A glutamate on a strand, flanked by valine, methionine and histidine side chains, marks this site on a ribosome hibernation promoting factor from Planctomycetota. The site spans several strands and a neighbouring helix rich in lysine and glutamine. Every structure and outcome here comes from computational prediction, not measurement.

Target sequence: MTPSGALSVQVSIAVRHGHLSEASQEKLKEKVEKIGRYFDRLMSIEVVVELKNEHIPEVEIMVSAEHKHDFVAHDKADKLFASVDSAVQKIEQQLRKYKEKLQKRHRKAEQRRQDHAEDLPIEG

Starting nanobody, numbered sequentially: QVQLQESGGGLVQAGGSLRLSCAASGSIFEIPRMGWYRQAPGKQRELLASISLLGSTNYADSVKDRFTISRDNAKNTVYLQINSLKPEDTAVYYCNSLVSYDGDLLENYWGQGTQVTVSS

Backbone model:
Amino acid sequence: MTPSGALSVQVSIAVRHGHLSEASQEKLKEKVEKIGRYFDRLMSIEVVVELKNEHIPEVEIMVSAEHKHDFVAHDKADKLFASVDSAVQKIEQQLRKYKEKLQKRHRKAEQRRQDHAEDLPIEG
Amino acid sequence: QVQLQESGGGLVQAGGSLRLSCAASGSIFEIPRMGWYRQAPGKQRELLASISLLGSTNYADSVKDRFTISRDNAKNTVYLQINSLKPEDTAVYYCNSLVSYDGDLLENYWGQGTQVTVSS
């Protein structure tokens, strides 16, 4: 049972030009499900694993949030789970920046109401 | 840095088709996502379609039957085939790309837009 109250973030994993064991797919799913804890809304997570060059597995993670915000990361490395960890890190960075952007907009709106006690020219 | 250049817009009769192109140039390591948006006068900019580096696509419900996105990774170019055009498709169409120029940081870039006008 996930801590998000049965919010089943839909995780799909597609493997191209190769095969992943059930254990590897489950480990991959566990790593990407942690991304879903950045938002309290429903999200889908699509993972593509490209094994055309099995010595350099490529991973792509696409996260869809409510209100049609998409986040995408791609990475490749000499080991699958190094590629996964790196792509997850890139997604987490994008999510942090997005959350900070929303928080700054709320702070700016509050500060502008406090700062705009008079009509000031705003031209640059 | 990075520049996006759209082309392929213009005037077309209802029921017609256009193919929009957008080429990315500059200091580019990779482009994990490319996409197309549009903005009609008096409306908010809306996402139409996006395509990932490995070819995964996403479409807005309003256009999924008529629009097709594709990309050529060797040319860093994204295409939007727009079919069965209606007057309500009249808008400025914008290319967007999520670009890495150093392998670590990702930034969104926008083109200047290309006008599509559909006459009845």
């Amino acid at each position: 049972m996930t801590p998000s109250g049965a919010l089943s973030v839909q995780v799909s994993i597609a493997v191209r030009h190769g095969h992943l064991s059930e254990a590897s797919q489950e480990k991959l799913k566990e790593k990407v499900e942690k991304i879903g804890r950045y938002f309290d809304r429903l999200m889908s997570i699509e993972v593509v694993v490209e094994l055309k060059n099995e010595h350099i597995p490529e991973v792509e993670i696409m996260v869809s949030a409510e209100h049609k915000h998409d986040f995408v990361a791609h990475d490749k490395a000499d080991k699958l789970f190094a590629s996964v960890d790196s792509a997850v890190q890139k997604i987490e960075q994008q999510l942090r920046k997005y959350k900070e952007k929303l928080q700054k907009r709320h702070r700016k709106a509050e500060q502008r109401r406090q700062d705009h006690a008079e009509d000031l020219p705003i031209e640059g | 840095q990075v520049q996006l250049q759209e082309s392929g817009g213009g005037l077309v009769q209802a029921g017609g088709s256009l193919r929009l192109s957008c080429a990315a140039s500059g200091s580019i390591f990779e482009i994990p996502r490319m996409g197309w948006y549009r903005q009609a006068p008096g409306k908010q900019r809306e996402l139409l379609a996006s395509i990932s580096l490995l070819g995964s696509t996403n479409y807005a419900d309003s256009v999924k039957d008529r629009f097709t996105i594709s990309r050529d990774n060797a040319k860093n170019t994204v295409y939007l085939q727009i079919n069965s055009l209606k007057p309500e498709d009249t808008a400025v169409y914008y290319c967007n790309s999520l670009v890495s120029y150093d392998g670590d940081l990702l930034e969104n870039y926008w083109g200047q837009g290309t006008q599509v006008t559909v006459s009845s």

At the start, binder S52, L53 and L54 in CDR2 hydrogen-bond to that glutamate, target E60. CDR1 meets target V72, H74 and K90, and CDR3 reaches the helix. Each trial edits the template, meaning the best design so far.

Trial 1 is P32→L/G103→R. Put simply, the pair is predicted to make the binder stick more tightly. In CDR1, leucine rests on target V72 as proline did. In CDR3, glycine's backbone hydrogen bond to target K90 gives way to arginine lying against that lysine, and binder E30 loses its salt bridge there. Larger side chains may bury more surface, though neither edit is tested alone. This becomes the template.

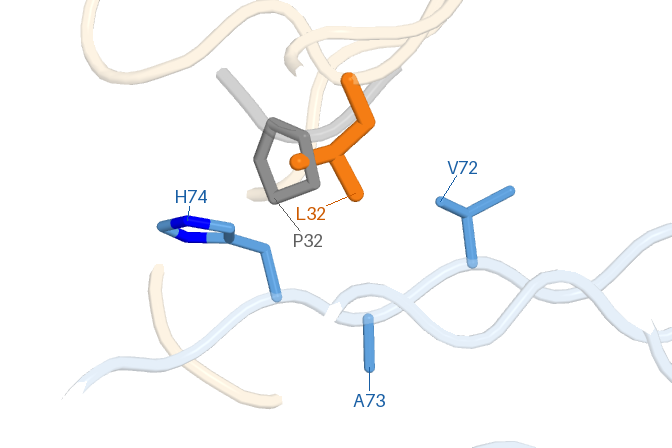
P32→L beside target V72, A73 and H74, with the old side chain gray, the new one orange and target residues blue. Here and below, any dashes link polar atoms that lie close in one sampled model; the text counts only contacts that most of the models share.

Trial 2 is L53→G/L54→G/L106→S. Following these edits, the binder is expected to bind far less tightly, and no reliable pose emerges. Both CDR2 leucines lie on target H74, and L54 also covers target V48, E50, E58 and E60, while L106 in CDR3 only grazes the site. Glycines would strip away that cover and probably loosen the loop.

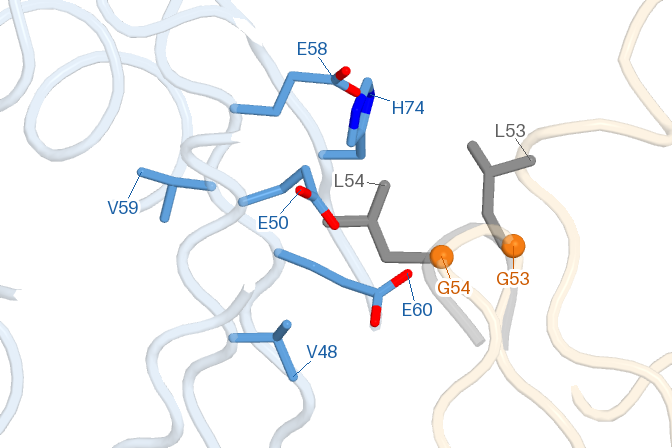
L53→G/L54→G laid onto the template's pose, near target V48, E60 and H74.

Trial 3 is L54→F/D104→E. Judged against the template, this variant's predicted hold is much looser, with no trustworthy placement. Binder D104 only brushes target K97 and keeps its charge, so suspicion falls on position 54. A rigid ring may not fit where branched leucine does.

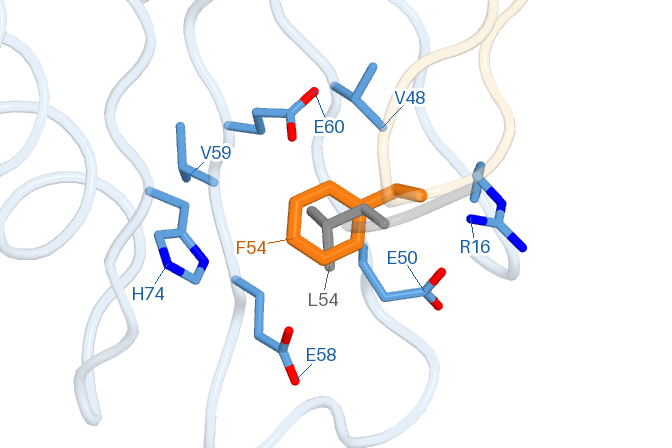
L54→F among target R16, V48, E60 and H74.

Trial 4 is R33→H/S52→H/L53→Q/L54→S. The modelled binder sticks far less tightly and finds no dependable pose. The edits remove binder R33's salt bridge to target D70, replace the serine bonded to target E60 and turn both leucines polar. Any of these could be costly.

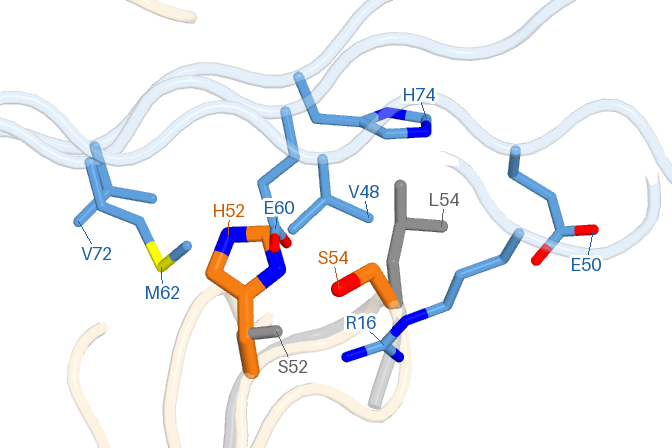
S52→H/L54→S laid onto the template's pose, near target V48, E60, M62 and H74.

Trial 5 is S52→Q/S56→Y. With these edits, predicted binding is much weaker and the pose uncertain. Binder S52 hydrogen-bonds to target E60, while S56 sits just within reach of target R16, E46, V48, E60 and M62. Tyrosine may be too bulky for such a surrounded position.

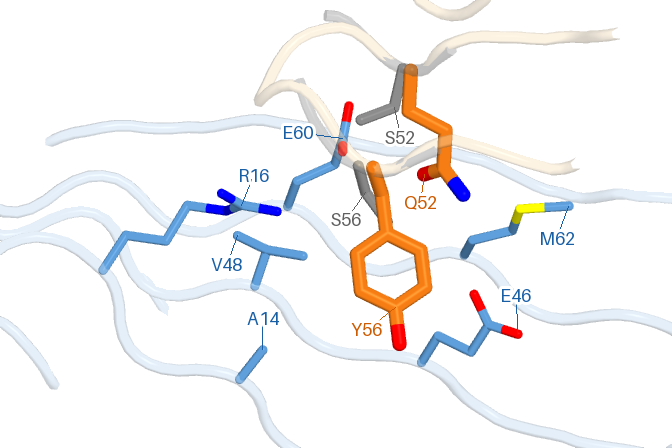
S52→Q/S56→Y near target R16, E46, V48, E60 and M62.

Trial 6 is L54→Y/L98→R. Against the template, the computed hold is far looser, and no convincing complex forms. Again a ring replaces the leucine covering target V48 and H74. Arginine also brings charge to a CDR3 position that skims the nonpolar target V72, so the cause could lie with either.

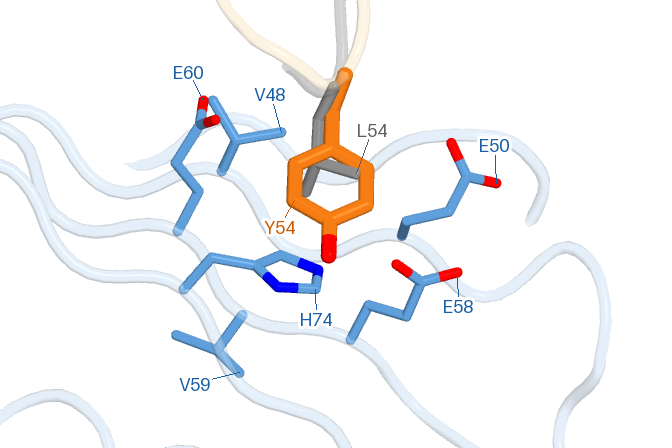
L54→Y laid onto the template's pose, near target V48, E50, E60 and H74.

Trial 7 is S52→Q/N58→R. In short, the pair should make the binder stick more tightly, by prediction. Glutamine rests against target E60 in place of serine's hydrogen bond. Binder N58 has no lasting contact, but arginine there forms a salt bridge with target E46 and lies on target M62, plausibly supplying the gain. That Q52 is tolerated here points toward Y56 as the trouble in trial 5. Both edits enter the template.

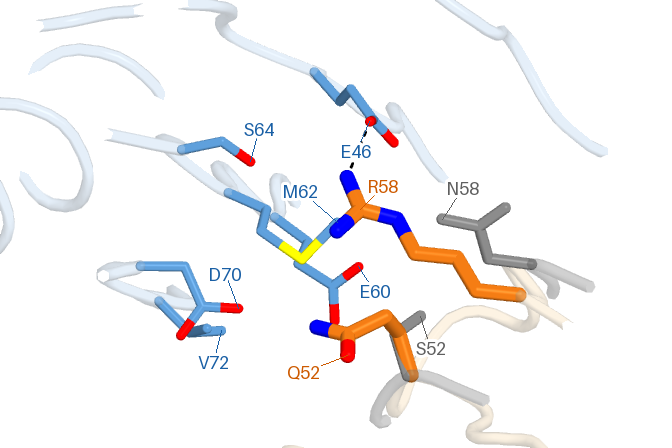
S52→Q/N58→R beside target E46, E60 and M62.

Trial 8 is E30→N/R58→K/D104→Y/L105→S. After these edits, the binder is expected to bind more tightly. N30 gives up the hydrogen bond to target H74, and K58 keeps the bridge to target E46 without the M62 contact. Position 104 trades a salt bridge with target K97 for a ring against target K90 and Q93, whose long side chains offer it a surface. Position 105 stays clear of the target.

Binder R103 also gains a bridge to target D75, despite sitting near the like charge of target K90. The credit cannot be divided, and all four edits carry forward.

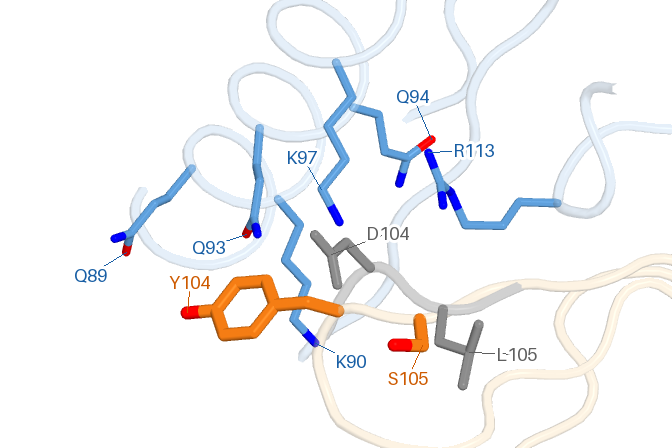
D104→Y/L105→S near target Q89, K90, Q93 and K97.

Trial 9 is N96→R/R103→A/S105→R/L106→Y. Compared with the template, the predicted grip is much looser, with no settled pose. Alanine cannot keep R103's bridge to target D75. The other edits add bulk or charge at CDR3 positions with little or no target contact and might distort the loop.

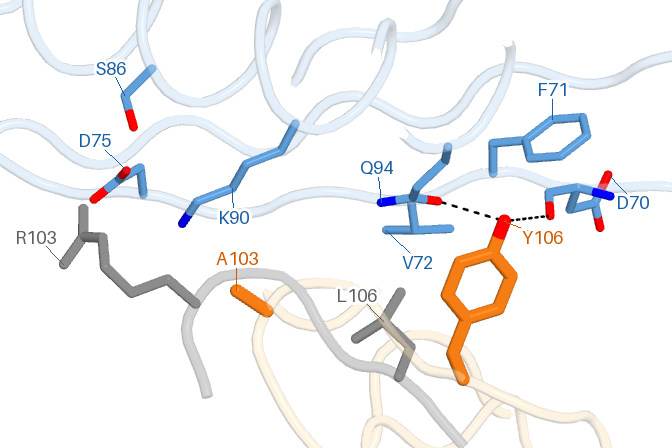
R103→A/L106→Y near target V72, D75, K90 and Q94.

Trial 10 is Q52→L/L54→Y/Y104→F/N108→G. The set is predicted to make the binder stick far less tightly, and its placement is unreliable. Position 52 loses its polar tip beside target E60, and position 104 its hydroxyl at the helix. Binder N108 has no lasting contact. The ring at 54 is the likeliest cause, given trials 3 and 6.

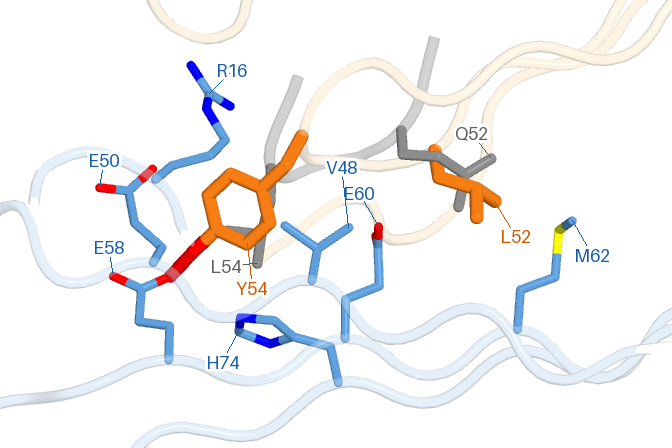
Q52→L/L54→Y near target V48, E60, M62 and H74.

Trial 11 is G55→H/S56→E/L98→W/L106→Y. Following these edits, modelled binding is far weaker. The pose shifts. H55 grazes target R16 as glycine did, and E56 turns serine's hydrogen bond with that arginine into a salt bridge. W98 spreads from target V72 onto D70 and F71, and Y106 meets target K90. These contacts look favorable and do not explain the loss.

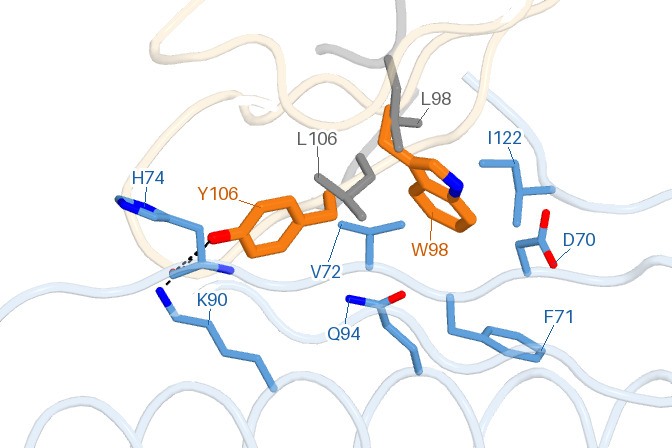
L98→W/L106→Y near target D70, F71, V72 and K90.

Trial 12 is F29→Y/N30→E. Judged against the template, the predicted hold is neither firmer nor looser. Position 29 stays off the target. E30 regains its hydrogen bond to target H74, and binder L106 settles on target Q94, but these apparently add little. The template stays.

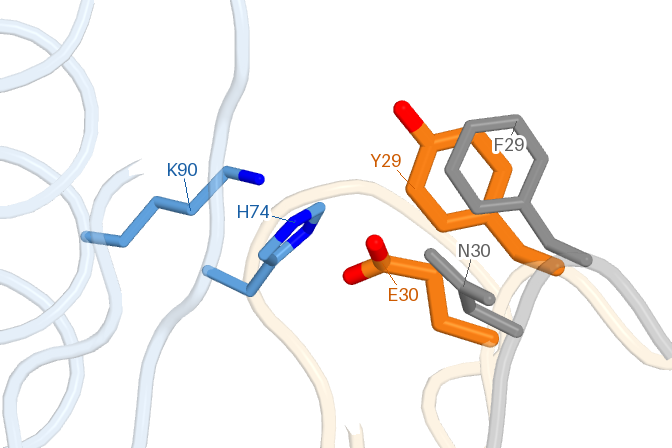
F29→Y/N30→E near target H74 and K90.

Trial 13 is L32→Y/L54→Y/S56→P/L98→A. Put simply, the binder is expected to stick much less tightly, with no credible pose. Both leucines on target V72 change size, proline cannot make serine's side-chain bond to target R16, and position 54 again carries a ring. The effects cannot be separated.

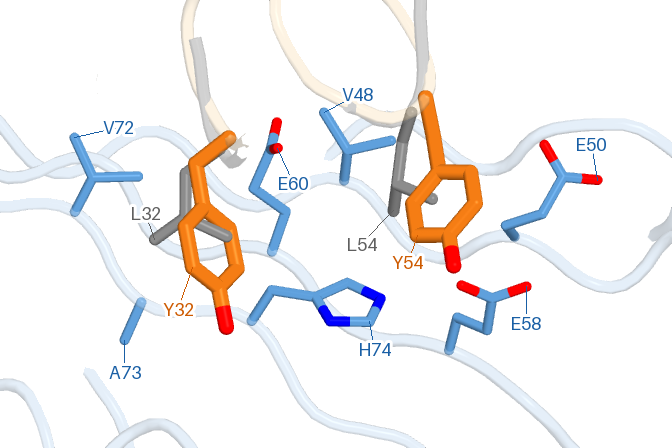
L32→Y/L54→Y laid onto the template's pose, near target V48, E60, V72 and H74.

Trial 14 is R33→H/L53→G/S56→E/S105→N. With these in place, computed binding is far weaker and the pose unresolved. Histidine is unlikely to keep the bridge to target D70, and glycine uncovers target H74. E56 could pair with target R16 but also brings acid near target E60. Binder S105 has no steady contact to lose.

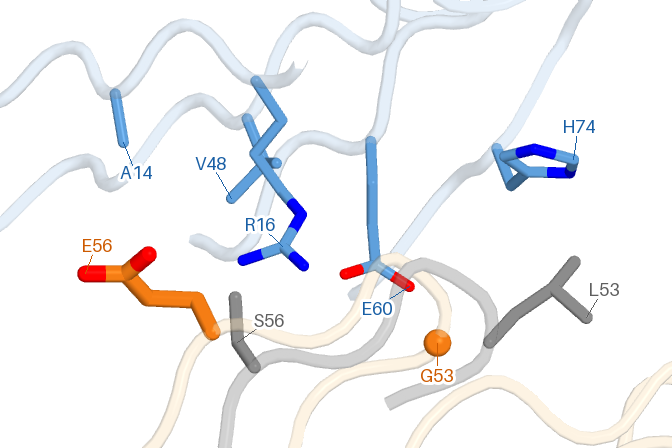
L53→G/S56→E near target R16, V48, E60 and H74.

Trial 15 is N96→V/L98→N. Relative to the template, the predicted hold is much looser. The binder shifts, and position 98 leaves target V72 for I122 near the target's C-terminus. Position 96 makes no steady contact before or after. The edits may disturb how the base of CDR3 supports the loop.

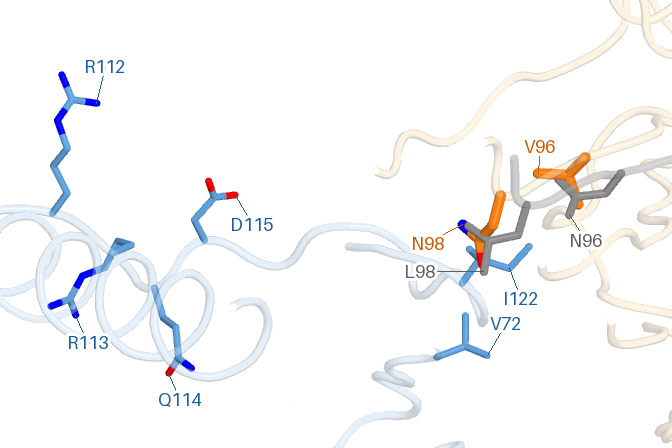
N96→V/L98→N with target V72, R113 and I122.

Trial 16 is N30→E/S56→V/Y101→P. Together they are predicted to make the binder stick more tightly. E30 hydrogen-bonds to target H74 and now also bridges to target K90. V56 drops serine's bond to target R16 and only brushes the strands. Position 101 stays off the target, though proline may stiffen CDR3.

Elsewhere, binder L32 reaches target A73, R33 rests on target D70 and Q52 bonds to target E60, while binder L54 leaves target E50 and L98 leaves target V72. Since N30→E brings no net gain in trial 12, the other edits probably contribute. This becomes the template.

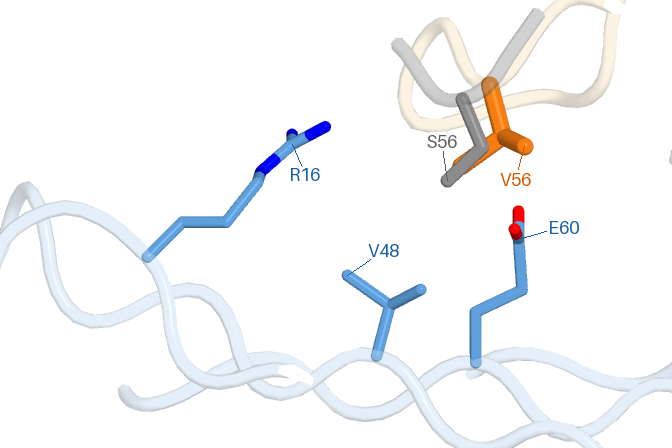
S56→V beside target R16, V48 and E60.

Trial 17 is L32→F/Y104→F/S105→L/L106→G. Following these edits, the binder is expected to bind far less tightly. The pose moves, and F32 extends to target E60. F104 leaves target Q89, K90 and Q93 for K97, while L105 trades serine's hydrogen bond with target K97 for contact with F71. G106 bonds to the backbone of target D70 but gives up leucine's contact with target F71 and Q94. Binder E30's bridge to target K90 also breaks, so a poorer seat on the helix may explain the loss.

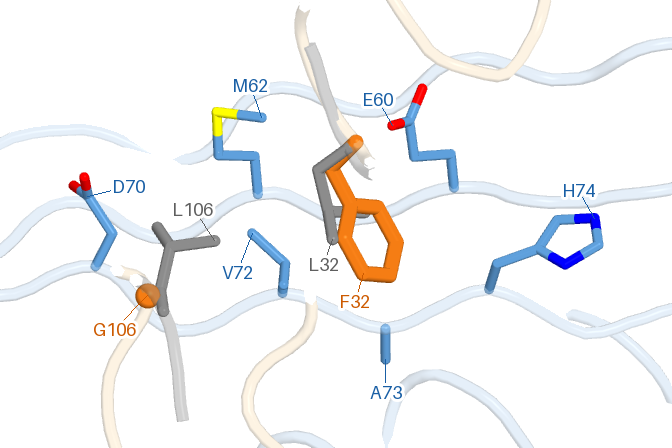
L32→F/L106→G, with the old binder laid onto the new pose, near target E60, D70, V72 and A73.

The best design overall comes from trial 16. It has a confidently modelled interface and is predicted to bind far more tightly than the start.

Final sequence: QVQLQESGGGLVQAGGSLRLSCAASGSIFEILRMGWYRQAPGKQRELLASIQLLGVTKYADSVKDRFTISRDNAKNTVYLQINSLKPEDTAVYYCNSLVSPDRYSLENYWGQGTQVTVSS

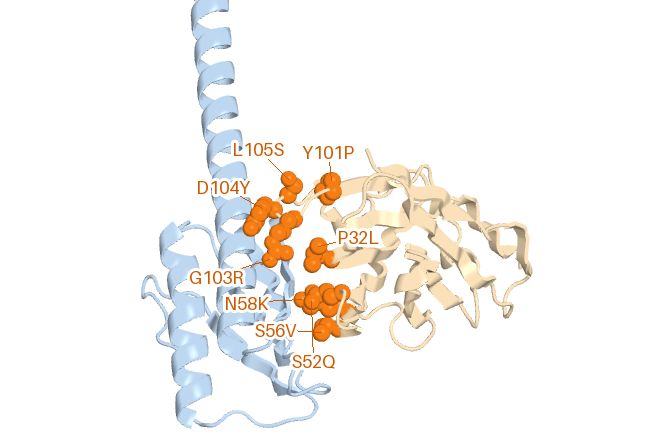
The whole final complex, target pale blue and binder pale orange, with side chains that differ from the start as orange spheres.

On this target, the predictions favor leucines at binder 53 and 54, which cover target H74 and V48 while their backbone bonds to target E60 and R16. Around them, they favor glutamine at 52 against target E60, a compact residue at 56 and leucine at 32 on target V72 and A73. Binder R33, K58 and R103 supply positive charges for target D70, E46 and D75, and binder E30 pairs with target K90. Along the helix, the preferred arrangement has tyrosine at 104, serine at 105 and leucine at 106.

The predictions disfavor rings or small residues at 54, tyrosine, glutamate or proline at 56, and replacing binder R33, L53, L98 or L106, although each of these warnings rests on combined edits. Extra contacts that come with a shifted pose bring no predicted benefit here.